The target is a bacterial gamma-glutamylcyclotransferase AIG2-like domain-containing protein.

Target sequence: MSDRRIEAFFYGLYMDLDVLREAGVTPLTPRRAYVDDFALRIGRRATLLPAAGARAYGMLYTVTHAELERLYTAPGLEQYRPEAVLAQPLEGAPIPALCYNLREAPQSHERNPDYEARLQRALGKLGFPLEYVASVS

Starting nanobody, numbered sequentially along the chain: QVQLVESGGGLVQAGGSLRLSCAASRSILSKYHVGWYRQAPGKQRELVADINTDGSTNYADSVKGRFTIARDNAKNTAYLQMNSLKPEDTAVYYCNAFNDGGPYKELWGQGTQVTVSS

Folding the sequences together gives this model.
Amino acid sequence: MSDRRIEAFFYGLYMDLDVLREAGVTPLTPRRAYVDDFALRIGRRATLLPAAGARAYGMLYTVTHAELERLYTAPGLEQYRPEAVLAQPLEGAPIPALCYNLREAPQSHERNPDYEARLQRALGKLGFPLEYVASVS
Amino acid sequence: QVQLVESGGGLVQAGGSLRLSCAASRSILSKYHVGWYRQAPGKQRELVADINTDGSTNYADSVKGRFTIARDNAKNTAYLQMNSLKPEDTAVYYCNAFNDGGPYKELWGQGTQVTVSS
Repeated sequence: MSDRRIEAFFYGLYMDLDVLREAGVTPLTPRRAYVDDFALRIGRRATLLPAAGARAYGMLYTVTHAELERLYTAPGLEQYRPEAVLAQPLEGAPIPALCYNLREAPQSHERNPDYEARLQRALGKLGFPLEYVASVS
Repeated sequence: QVQLVESGGGLVQAGGSLRLSCAASRSILSKYHVGWYRQAPGKQRELVADINTDGSTNYADSVKGRFTIARDNAKNTAYLQMNSLKPEDTAVYYCNAFNDGGPYKELWGQGTQVTVSS
């Protein structure tokens, strides 16, 4: 039971396998995907926010409940909460997944240019659409 | 264990200036995005200013042009220079340091009171 894997959608730096493995997570079954009606917002921390007509790209992985809990109880991430999303892999049928978002949207002046640059590099390396990579902010 | 200690708060008349300091107990502050939050009674804590690891800065509209954040990595200290203070700036000011380079870490100071009298 505790070792059962579930679908999780990662849209931030946790898309990077090296980052996940450093955190003690062994993600499986990598698939590029998107979620409709969400937009990425990068304040001091990144989150998806509801946005009709928007699309956010990310990675689907299978991970355990314990792994997800460990990731999102790290110091500084305590305000993230799980949200069910319908992730659309670039190939195949939609997959219900857990997605962790901030409880409250970042304030309008919040920025993290270092995170933006790092995320753009990760998205580019993973082969996501160039216009999406360029739009990350 | 890294600790953040704020200093420089106090009572000042409107139009005056204060300089807040945030000293880290170990020489690692250069790896952190450093910010100042404030919280007035009955209000939510708000990010007032921050300085990222690359030196870029962001300011809340209510303080832009009046407050300046800086870091001195050699002294392992960050500063908030507060000019043209208004009674609305009265709050407890908290230093915050955040590392998103994995593993994630966040540090808070205990806060320093700033009171601006009319």

All structures and binding effects described here are predicted, not measured.

The mutant H33I, in the binder's CDR1, ranks far worse than the starting design. H33 forms a backbone hydrogen bond with target R44, whereas the isoleucine version cannot be placed on the target with confidence. A branched hydrocarbon may be a poor neighbour for this charged patch, and H33 stays.

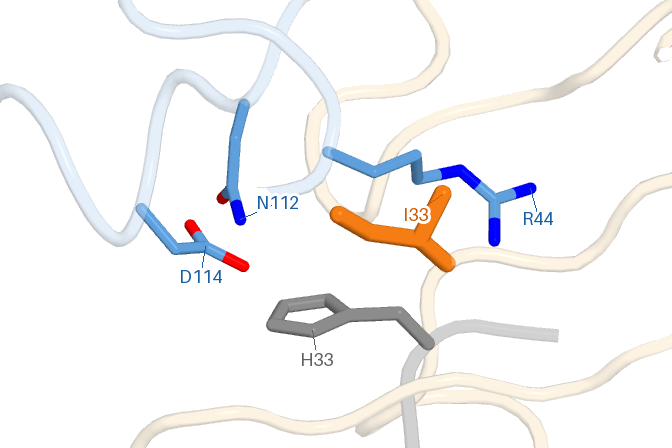
H33I beside target R44, N112 and D114, with the old side chain in gray, the new one in orange and target residues in blue. In every panel, a dashed line is a polar contact in that particular model; a bond that most other predictions lack is treated as absent in the text.

N58S, in CDR2, is predicted to strengthen binding greatly. The asparagine rests against target R111, while the smaller serine only grazes R111 and H109. Nearby, binder N52 gains a hydrogen bond to target N112 and contact with P113, which suggests that trimming position 58 lets the loop settle more favorably. The mutant becomes the best design so far, and S58 is carried forward.

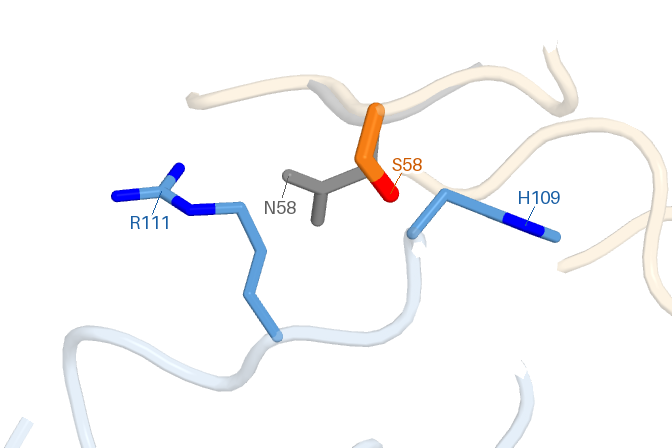
N58S with target H109 and R111.

With N52K, also in CDR2, the modelled interaction gets much weaker. The change removes the amide that bonds to target N112 and lies against P113, and no reliable complex emerges. Lysine may be too long for this spot, or its charge unwelcome near target R111. N52 is kept.

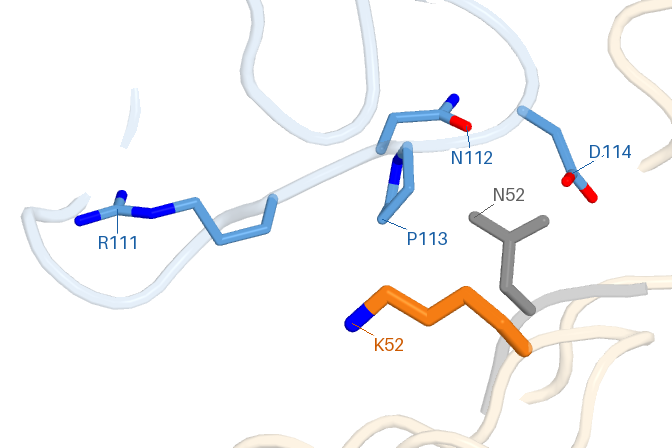
N52K with target R111, N112, P113 and D114.

In CDR3, D100T is expected to reduce affinity sharply. The aspartate hydrogen bonds to target N112, leans on Y115 and forms a salt bridge with R118, although it also sits near the target's like-charged D114. The mutant has no dependable binding mode. Threonine branches close to the backbone, and its hydroxyl probably cannot reach the same partners.

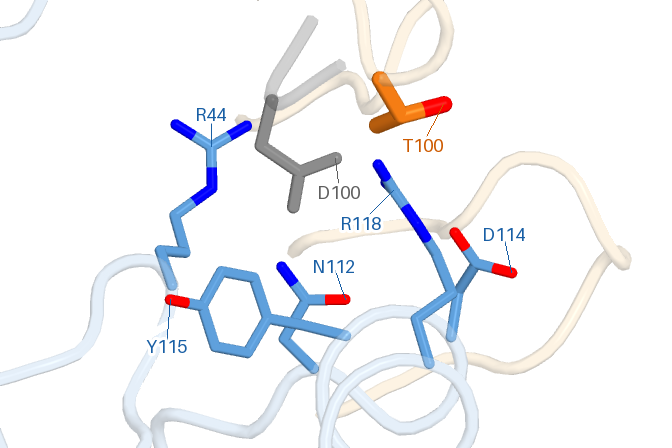
D100T laid onto the earlier design's pose, with target R44, N112, D114, Y115 and R118.

D100L ranks far below the best design so far, and its placement is uncertain. Leucine has roughly the forked shape of aspartate, but its side chain can neither hydrogen bond to target N112 nor pair with R118. Shape without polarity appears insufficient here, so D100 remains.

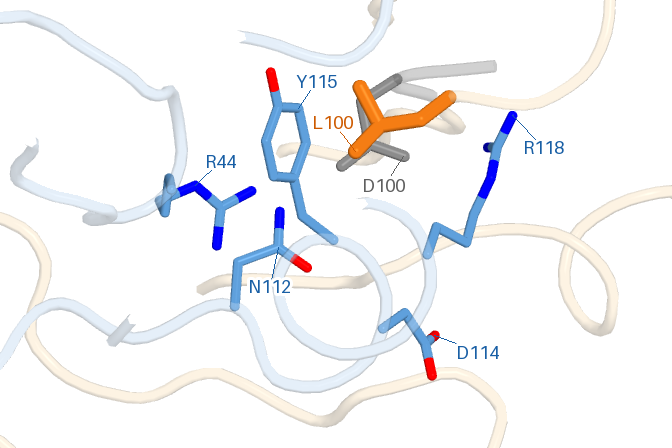
D100L with target R44, N112, D114, Y115 and R118.

The CDR3 change F98T is predicted to weaken binding severely. The phenyl ring lies against target R44 and R45, and with threonine no convincing arrangement is found. Arginines often favor a broad aromatic face, which a small polar side chain cannot supply. The change is dropped.

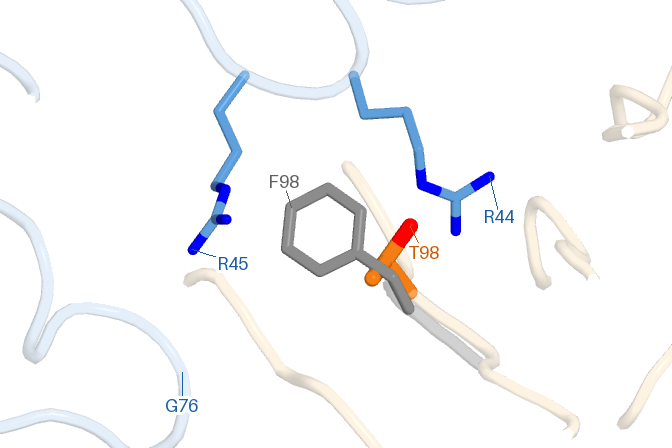
F98T with target R44, R45 and G76.

E106H, further along CDR3, makes the modelled interaction much weaker. The glutamate forms a salt bridge with target R45 and touches G76, with the target's acidic E78 close by. Histidine gives no trustworthy complex. Any relief from repulsion is presumably outweighed by the loss of glutamate's charge or flexible reach, and E106 is retained.

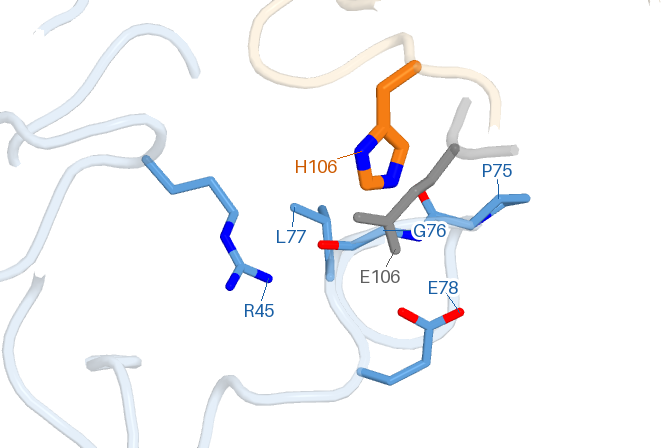
E106H with target R45, P75, G76, L77 and E78.

D100K is expected to reduce affinity greatly. In place of an acid that engages target N112, Y115 and R118, it puts a long, positive side chain near that arginine, and the binder's position becomes uncertain. Repulsion may contribute, but the results for neutral threonine and leucine suggest that losing the short, forked polar group is already costly. The lysine is not adopted.

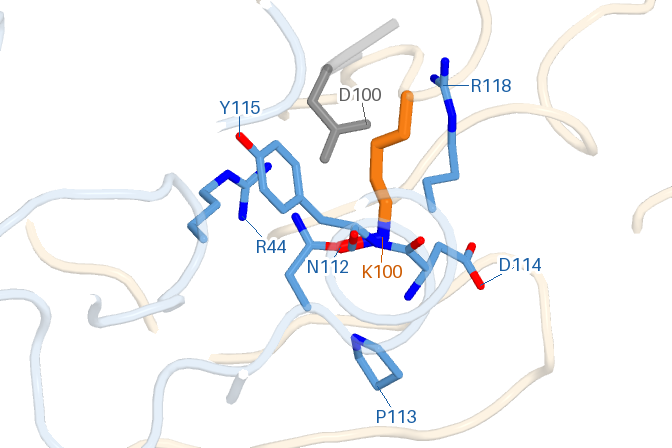
D100K with target R44, N112, P113, D114, Y115 and R118.

The mutant K105P, in CDR3, ranks far worse. Proline sits against target P75, which the lysine only brushes, but other contacts go: binder Y104 leaves target Y14, and binder N52 loses its hold on target N112 and P113. Proline's constrained backbone may alter the loop and the seating of the whole binder, at a cost beyond the local gain. K105 stays.

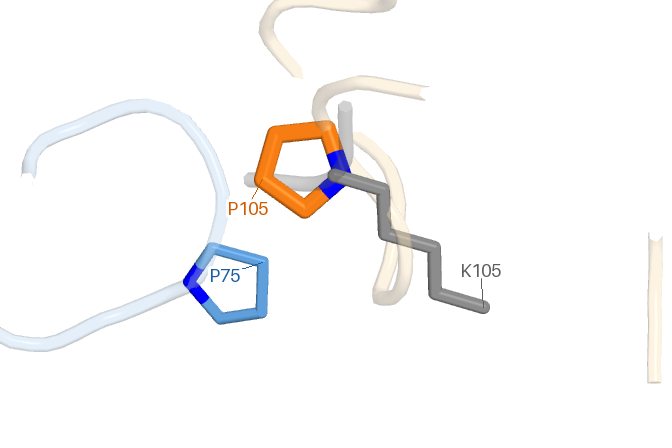
K105P with target P75.

Back in CDR1, H33R is predicted to weaken binding substantially. Arginine trades the histidine's backbone hydrogen bond with target R44 for packing against R44 and N112 and a hydrogen bond to N112. Binder T53 gains a hydrogen bond to target D114, and binder D54 replaces D100 as the acid near that residue. Meanwhile, binder N52 loses target N112 and P113. These mixed shifts give no clear cause, but together with H33I they hint that histidine's compact polar ring fits best, and it is kept.

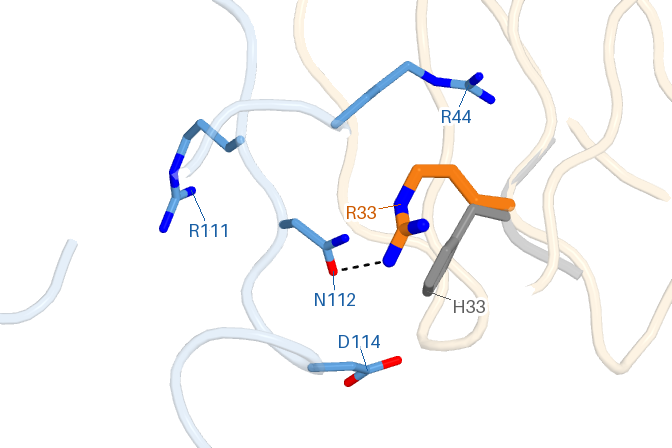
H33R with target R44, R111, N112 and D114.

Y59S, in CDR2, leaves the modelled interaction about the same. Tyrosine and serine both make only glancing contact with target H109, so the ring seems to contribute little. Elsewhere, binder H33 exchanges its bond with target R44 for contact with D114, binder Y104 reaches target A74, and binder N52 slips off target P113. The change is not carried forward.

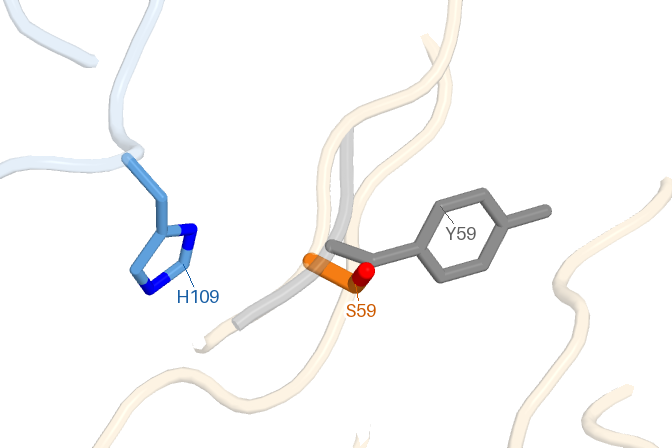
Y59S with target H109.

S58L ranks far worse than the best design so far. Serine skims target H109 and R111, while leucine leaves the binder without a well-defined place on the target. Since serine also outranks asparagine, the likeliest reading is that this position has little room, whether the larger side chain is polar or not. S58 remains.

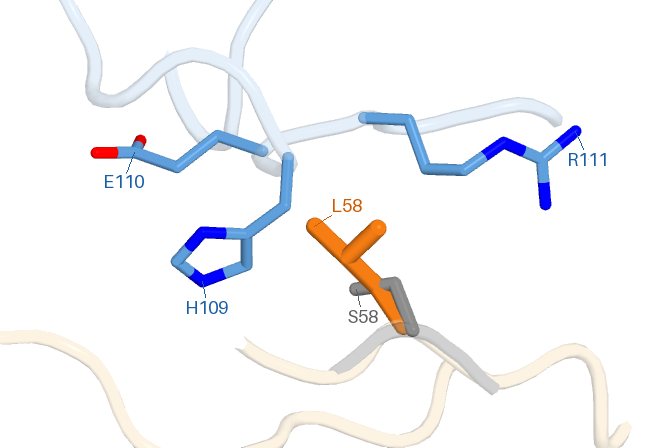
S58L laid onto the earlier design's pose, with target H109, E110 and R111.

F98L is expected to reduce affinity. Leucine still lies against target R44 and R45, and binder H33 gains packing with R44, so the contacts alone do not explain the decline. The loss is smaller than with threonine, suggesting that hydrophobic bulk does part of the job and a flat aromatic ring does it better. F98 is retained.

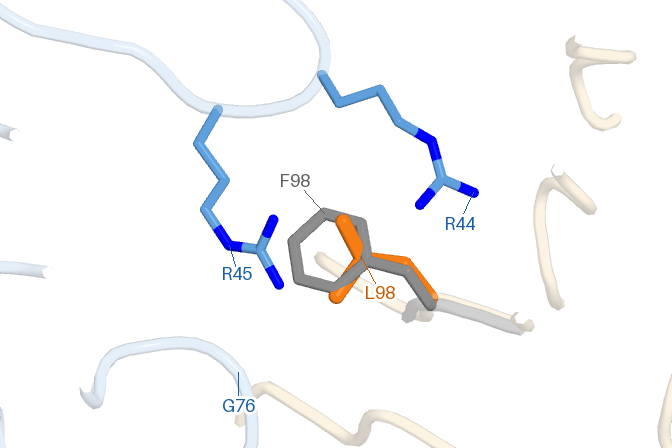
F98L with target R44, R45 and G76.

With G101D, in CDR3, predicted binding is essentially unchanged. Glycine hardly meets target R118, whereas aspartate presses against it and forms a salt bridge, while binder N52 loses contact with target P113. An ion pair at a protein surface often repays little more than the cost of shedding water, which may be the case here. G101 stays.

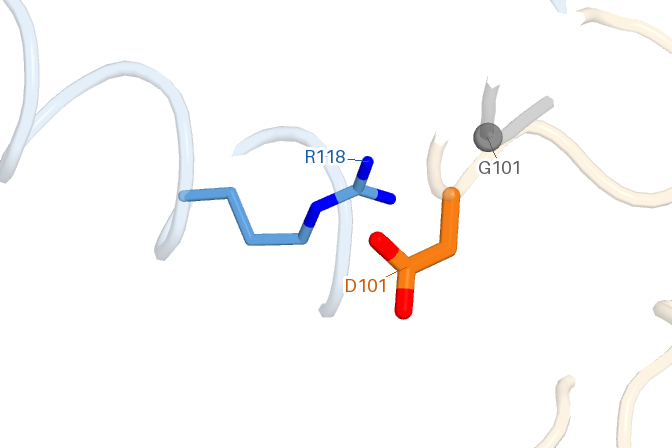
G101D with target R118.

D100N is predicted to strengthen binding. Asparagine keeps the hydrogen bond to target N112 and the contact with Y115. Because its amide can donate hydrogen bonds, the like-charge encounter with target D114 becomes a hydrogen bond, while the salt bridge with R118 gives way to a backbone hydrogen bond. Among the residues tried here, it alone preserves aspartate's shape and polar tip without the charge, which plausibly explains the gain.

The surrounding contacts also shift. Binder N99 gains a backbone hydrogen bond with target R45, and binder Y104 now meets target R45 and A74. The binder gives up the hydrogen bonds from H33 to target R44 and from N52 to target N112, along with the contact between its L47 and target E110. This mutant becomes the best design so far.

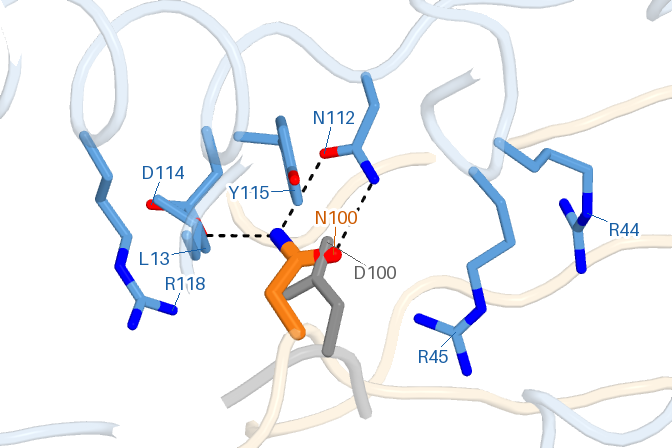
D100N with target L13, R44, R45, N112, D114, Y115 and R118.

S56R, in CDR2, makes the modelled interaction far weaker. The serine lies just within reach of target P113, and the arginine mutant cannot be positioned reliably. So light a contact does not explain the loss, though added bulk or positive charge might. S56 is kept.

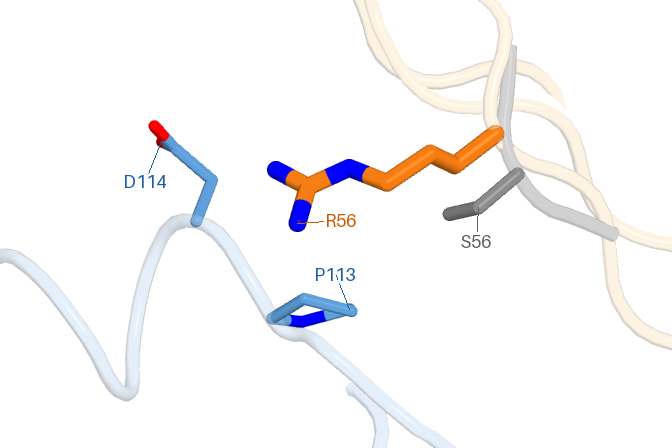
S56R with target P113 and D114.

The best design overall is N58S/D100N, which ranks far better than the starting nanobody and has a confidently predicted interface.

Final sequence: QVQLVESGGGLVQAGGSLRLSCAASRSILSKYHVGWYRQAPGKQRELVADINTDGSTSYADSVKGRFTIARDNAKNTAYLQMNSLKPEDTAVYYCNAFNNGGPYKELWGQGTQVTVSS

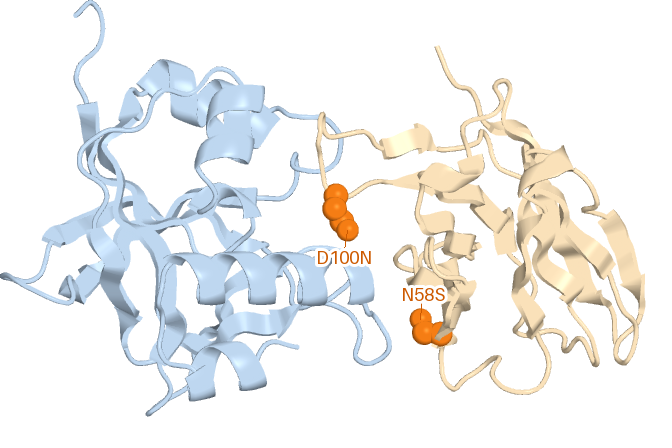
The whole N58S/D100N complex, with the target in pale blue, the binder in pale orange and the changed side chains as orange spheres.

The predictions favor a binder that surrounds target R44 with complementary groups: an acid at D50 for a salt bridge, hydrogen bonding side chains at Y37 and N96, and hydrophobic surface at L47 and F98. Of these binder positions, only 98 is tested by mutation, and there an aromatic ring spanning target R44 and R45 outranks leucine and, by far, threonine. Binder Y104, also unvaried, spreads its ring across target Y14, R45, A74 and L77. Glutamate is preferred to histidine at binder position 106, beside target G76, although its salt bridge with R45 is not seen in the final model.

Along the target's stretch from H109 to R118, the predictions favor compact polar side chains on the binder. Serine suits position 58, where in the final model it hydrogen bonds to the backbone of target H109 and rests on R111. Asparagine suits position 52, against target P113, and position 100, where it bonds to target N112 and D114. Histidine is the best of the residues tried at binder position 33.

The predictions disfavor long, positive side chains at binder positions 33, 52, 56 and 100, branched hydrocarbons at 33, 58 and 100, threonine at 100 and proline at 105. An added contact is no guarantee of a better ranking, as the salt bridge from position 101 shows. The predicted gains come from modest adjustments: a smaller side chain where space seems tight, and an amide in place of an acid that faces another acid.